# Shaping a minibinder against an Fe-S protein

A lone phenylalanine marked the binding site on the target, an Fe-S protein. It lay in a cysteine-bearing loop, and the site also took in a helix face and an arginine-rich patch.

Target sequence: MPDQIIKTPCVGLCSTVFGDRVCRGCKRFHHEIVNWNSYGEAEKRAVWLRLEQLLVQVMTAKLEVFDADKLRWQLTQRKIRFVANQSEYCWAYQLIARGARVITNVEAYGFVLLPEFRCWTLPDLRDAIDREFFLLSDAHYERYIAPSFLRDALGA

Starting minibinder, 91 residues: SKKEAIKKLKKFRKEQKKFFKKIFKLVKDKKELKELFYNLYNSSDDEIYDAISYDNFGASEKEFKKNVEEYIKDKKEILKKYYEKAKEILQ

All structures and binding effects described here came from computation rather than measurement. Each variant was built on the best design so far, called the reference, and compared with it.

## Y49L/D50E/I78V/Y82H

Checked in silico, Y49L/D50E/I78V/Y82H looked like a downgrade. In binder helix 2, Leu49 lost the hydrogen bond to the backbone of target Lys79, and Glu50, although still acidic, lost the salt bridges to target Arg81 and Arg98. In helix 3, the smaller Val78 no longer reached target Phe18, while His82 kept tyrosine's contacts. Any of these losses could have mattered, and the start remained the reference.

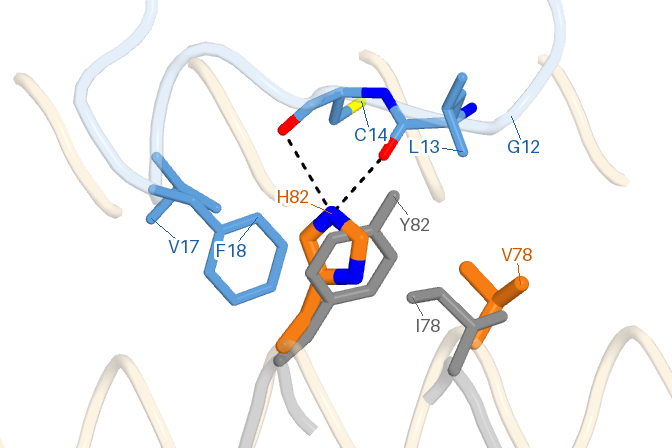
Y82H and I78V with target Gly12, Leu13, Cys14, Val17 and Phe18, showing old side chains in gray, new ones in orange and target residues in blue. Throughout, dashed lines are the polar contacts of just the one model drawn; only those that persist from model to model count as bonds in the text.

## E32R/F37H/L40M/Y54R

Note on E32R/F37H/L40M/Y54R: predicted binding fell sharply. In the reference, binder Glu32 rested on target Val34, Leu40 on target Gly12 and Cys14, and Tyr54 on target Val102, while Phe37 grazed target Val17. The variant could not be placed reliably, leaving the cause unresolved, and it was dropped.

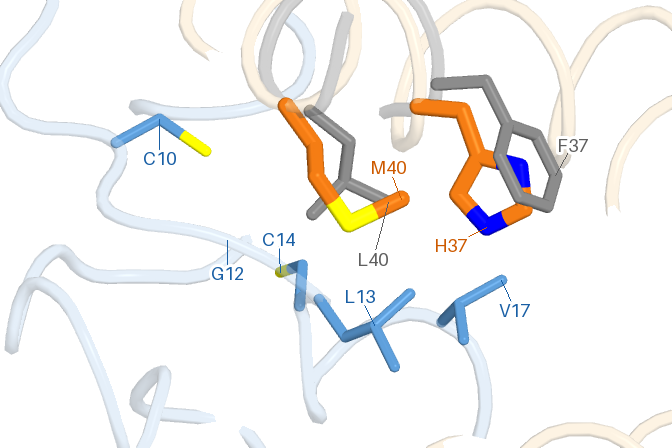
L40M and F37H with target Cys10, Gly12, Cys14 and Val17.

## K81Y/Y82K

For predicted binding, K81Y/Y82K was highly detrimental. Binder Tyr82 had lain against target Cys14, Val17 and Phe18. Lysine kept its hydrogen bond to the Cys14 backbone but packed against Leu13 and Phe18. Binder Tyr81 found no stable partner, whereas Lys81 had touched Phe18. The ring apparently could not do the same job one position along the helix, and the swap was discarded.

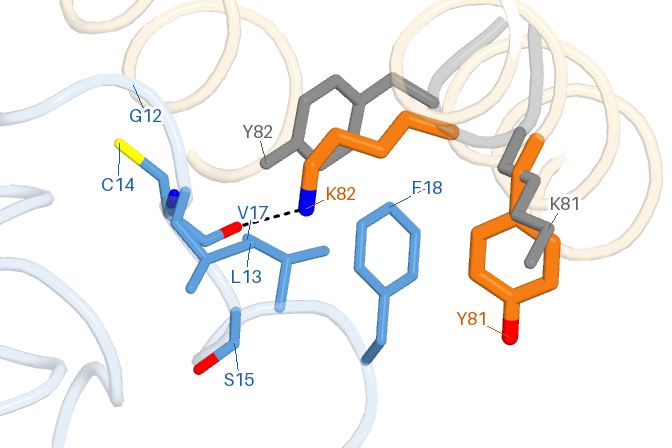
Y82K and K81Y with target Leu13, Cys14, Val17 and Phe18.

## E32K/Y82F

With E32K/Y82F, the binder was predicted to grip the target far worse. E32K reversed a charge beside target Val34, and Y82F removed the hydroxyl that probably supplied the hydrogen bond to the target's Cys14 backbone. No trustworthy pose emerged, neither mutation could be blamed alone, and the reference stood.

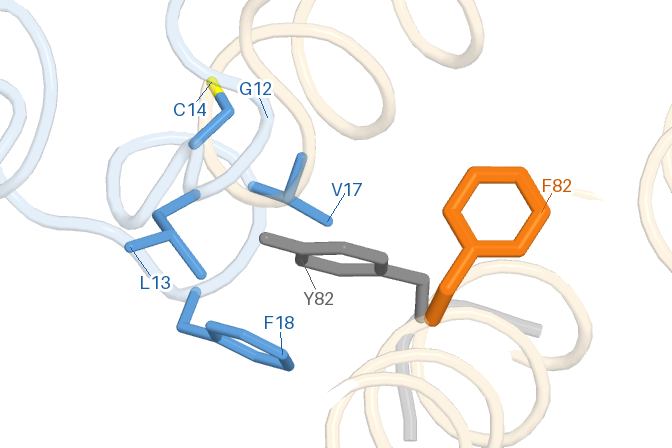
Y82F, laid onto the reference pose, with target Cys14, Val17 and Phe18.

## E35T/L40F

It seemed that E35T/L40F left predicted affinity much lower. Binder Glu35 had hydrogen-bonded to target Asn37, and binder Leu40 had nestled against the cysteine loop. A phenyl ring may have been too bulky there, but the variant gave no dependable pose to confirm this and was set aside.

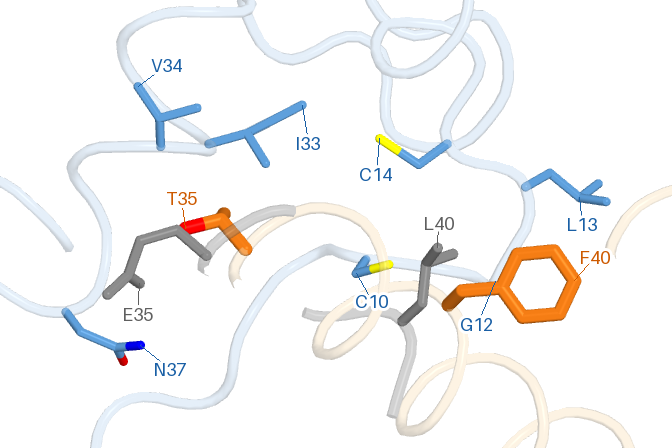
L40F and E35T, laid onto the reference pose, with target Gly12, Cys14, Val34 and Asn37.

## E35Q/N39Q/E47Q/S53D

Checked in silico, E35Q/N39Q/E47Q/S53D looked like a wash. The glutamines preserved much of the old chemistry, including hydrogen bonds from binder position 35 to target Asn37 and from position 39 to target Thr8 and Arg28. Binder Asp53 added salt bridges to target Arg81 and Arg98, yet no net benefit followed, and the mutations were not kept.

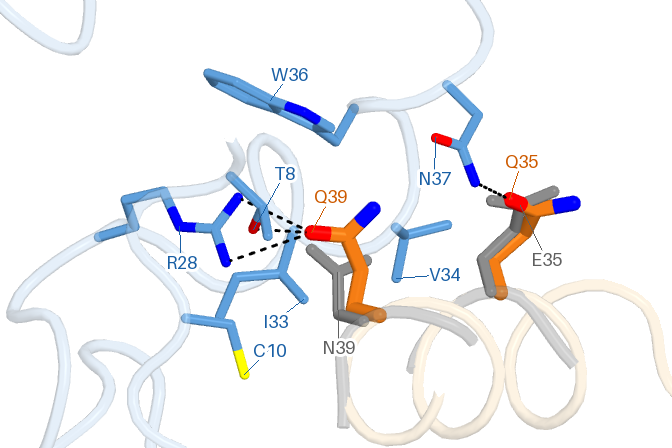
N39Q and E35Q with target Thr8, Arg28, Ile33, Trp36 and Asn37.

## K75E/Y82D

Note on K75E/Y82D: computed binding went down steeply. Binder Lys75 and Tyr82 had hydrogen-bonded to the target backbone at Gly12 and Cys14, respectively. Carboxylates cannot donate hydrogen bonds, and aspartate offers no ring to target Val17 and Phe18. Without a credible pose, that explanation stayed tentative. The reference was unchanged.

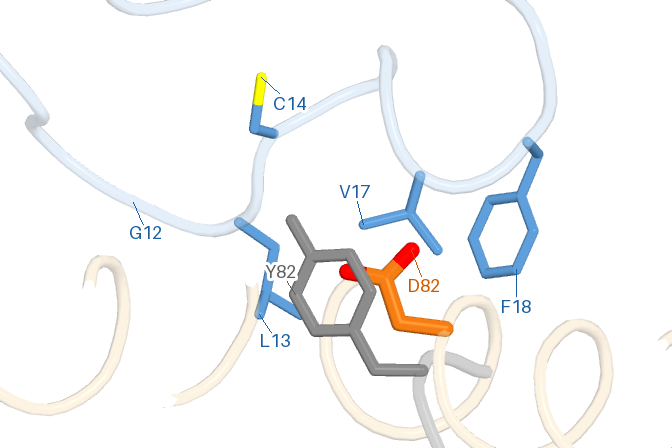
Y82D with target Gly12, Cys14, Val17 and Phe18.

## D46Y/E47Q/Y54F/G58A

For modelled binding, D46Y/E47Q/Y54F/G58A was detrimental. Binder Tyr46 gave up aspartate's salt bridges to target Lys7 and Arg81, a plausible cost at this basic patch. Binder Phe54 met target Arg78 and Ile80 instead of Val102, which the new Ala58 only brushed, and Gln47 stayed on target Val11. The variant was dropped.

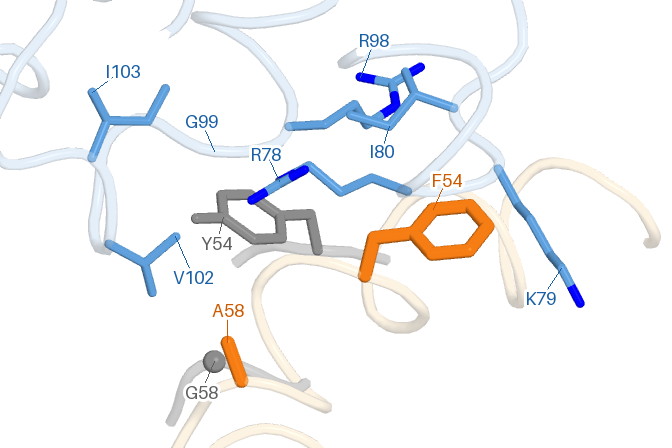
Y54F and G58A with target Arg78, Ile80 and Val102.

## N39H/D46F

With N39H/D46F, the binder's predicted grip was far weaker. Binder Asn39 had hydrogen-bonded to target Thr8, Arg28 and the Ile33 backbone, and binder Asp46 had paired with target Lys7 and Arg81. Larger rings may have disrupted both polar networks, although the variant's placement was too uncertain to tell. Neither mutation was retained.

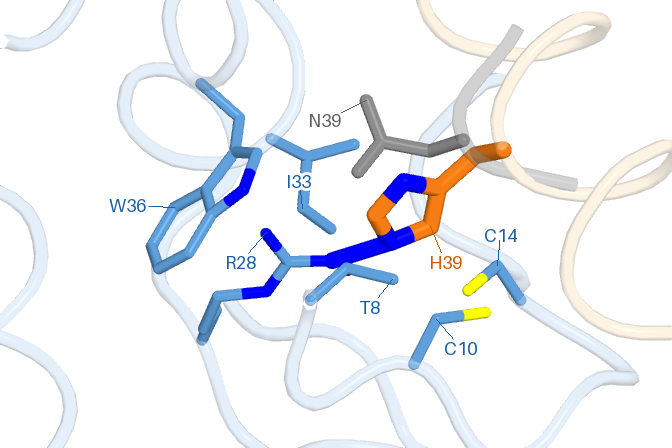
N39H with target Thr8, Cys10, Arg28 and Ile33.

## E35G/S43N/E47I/D55W

E35G/S43N/E47I/D55W appeared to leave predicted affinity about where it was. Binder Asn43 added a hydrogen bond to the backbone of target Cys10, while Gly35 lost the bond to target Asn37 and Ile47 left target Val11. Binder position 55 had no lasting contact before or after. Gains and losses may have cancelled, and the reference stood.

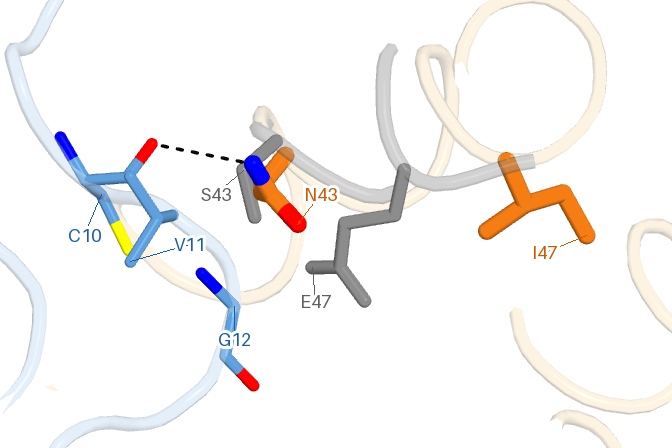
S43N and E47I with target Cys10, Val11 and Gly12.

## N56R/F57L

Checked in silico, N56R/F57L looked like an upgrade. Neither position, at the end of binder helix 2, had engaged the target consistently. Now Arg56 lay along target Arg78 and Lys79, with a backbone hydrogen bond to Arg78, and Leu57 settled against target Ile80, Arg98 and Gly99. Binder Tyr82 also gained contact with target Leu13. The pair probably helped by extending the interface, and this variant became the reference.

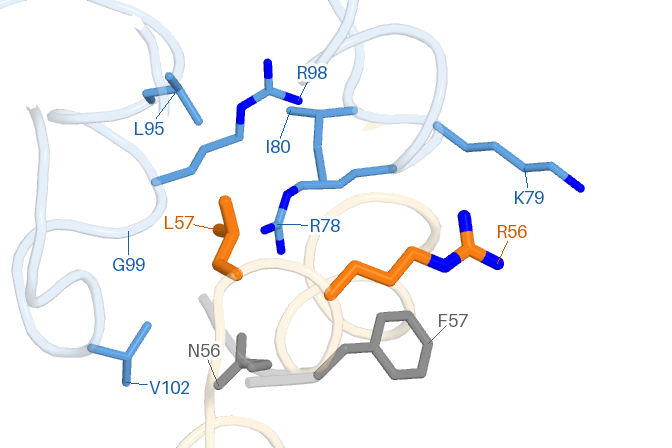
F57L and N56R, with the old binder laid onto the new pose, beside target Arg78, Lys79, Ile80, Arg98 and Gly99.

## K31N/L40I/E47Q/I78L

Note on K31N/L40I/E47Q/I78L: predicted binding went up. Binder Ile78 had only skimmed target Leu13 in the reference, whereas Leu78 packed against Leu13 and Phe18. Binder Ile40 met target Cys10 and Cys14, Gln47 rested on target Val11, and position 31 stayed clear of the interface. Changing the branching of the hydrophobic side chains may have improved their fit to the loop, though no mutation was isolated. All four were carried forward.

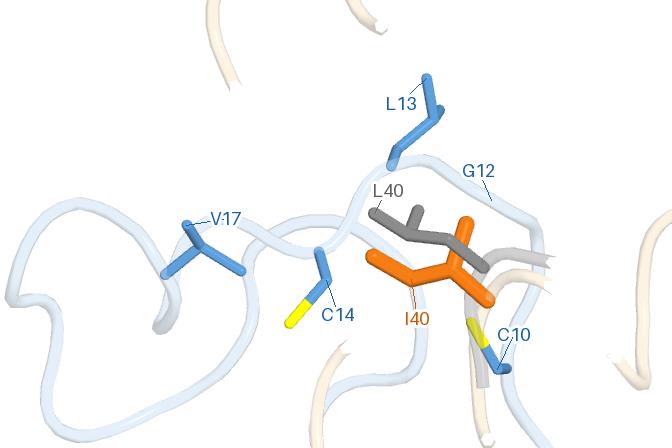
L40I with target Cys10, Gly12 and Cys14.

## Q16M/L36I/Y38L/K75R

For predicted binding, Q16M/L36I/Y38L/K75R was beneficial. Binder Ile36 kept target Ile33 and Val34 but traded Val17 and His30 for Cys14. Binder Arg75 hydrogen-bonded to the target backbone at Val11 instead of Gly12 and leaned on Leu13. Binder positions 16 and 38 made little or no contact either way. A closer fit around the cysteine loop was a possible explanation, and this variant became the reference.

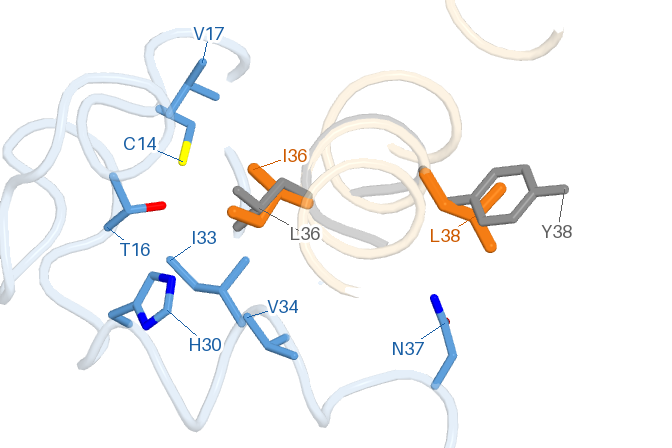
L36I and Y38L with target Cys14, Ile33, Val34 and Asn37.

## D50F/R75N

With D50F/R75N, the binder was expected to hold the target far less well. Phenylalanine could not replace the salt bridges from binder Asp50 to target Arg81 and Arg98, and Asn75 was perhaps too short to reach the backbone of target Val11. No reliable pose was available to test either idea, and the variant was discarded.

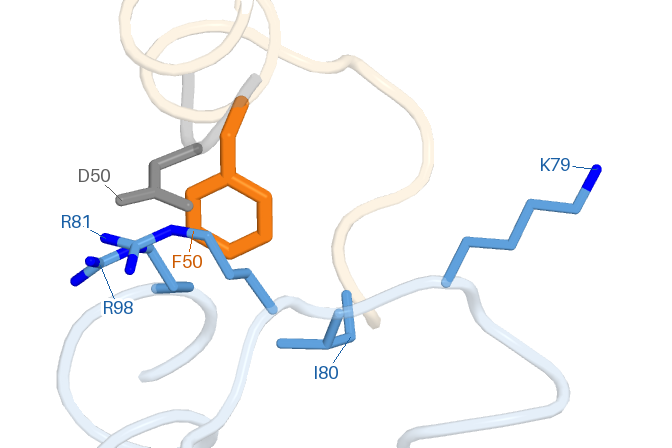
D50F, laid onto the reference pose, with target Lys79, Ile80, Arg81 and Arg98.

## E35L/I36T/I40S/L57F

It seemed that E35L/I36T/I40S/L57F left computed affinity far lower. Binder Leu35 lost the hydrogen bond to target Asn37, while Thr36 and Ser40 put small polar groups where isoleucines had covered target Cys14. Binder Phe57 touched more of the target than leucine had, including Leu95 and Val102, but binder Asp50 lost its salt bridge to target Arg81. The lost hydrophobic packing and polar pairing may have outweighed the ring's wider reach. The variant was not kept.

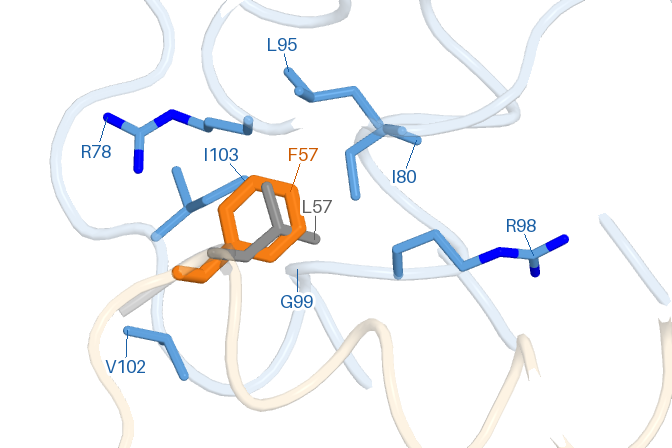
L57F with target Arg78, Ile80, Leu95, Arg98 and Val102.

## The final design and what the target favored

The best design combined N56R/F57L, K31N/L40I/E47Q/I78L and Q16M/L36I/Y38L/K75R. It was predicted to bind far better than the start, through a confidently modelled interface.

Final sequence: SKKEAIKKLKKFRKEMKKFFKKIFKLVKDKNELKEIFLNIYNSSDDQIYDAISYDRLGASEKEFKKNVEEYIKDRKELLKKYYEKAKEILQ

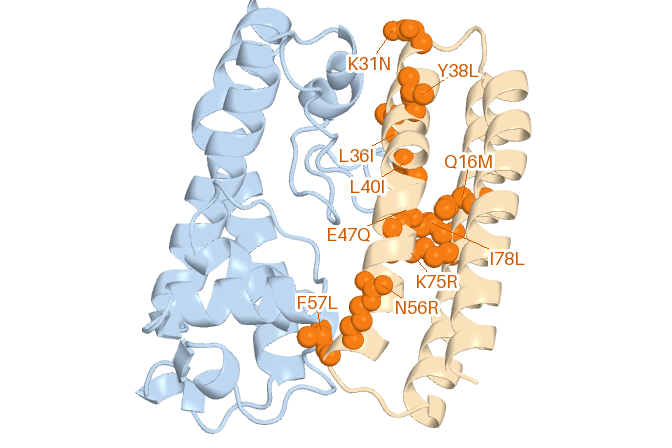
The final complex, with the target pale blue, the binder pale orange and side chains that differ from the start as orange spheres.

Along the target's cysteine loop, the predictions favored branched aliphatic side chains on the binder: Ile36, Ile40 and Leu78. They also favored a long hydrogen-bond donor at binder position 75, and tyrosine at 82 to bond to the target backbone while covering target Val17 and Phe18. An amide at binder position 39 suited target Thr8 and Arg28. At the basic patch, they favored binder Asp46 and Asp50 for salt bridges, with Tyr49, Arg56 and Leu57 packing alongside.

The predictions disfavored variants that replaced binder Tyr82 or either of those aspartates, made position 32 basic, or put methionine, phenylalanine or serine at position 40. Because mutations always came in groups, each single-position preference remained an inference.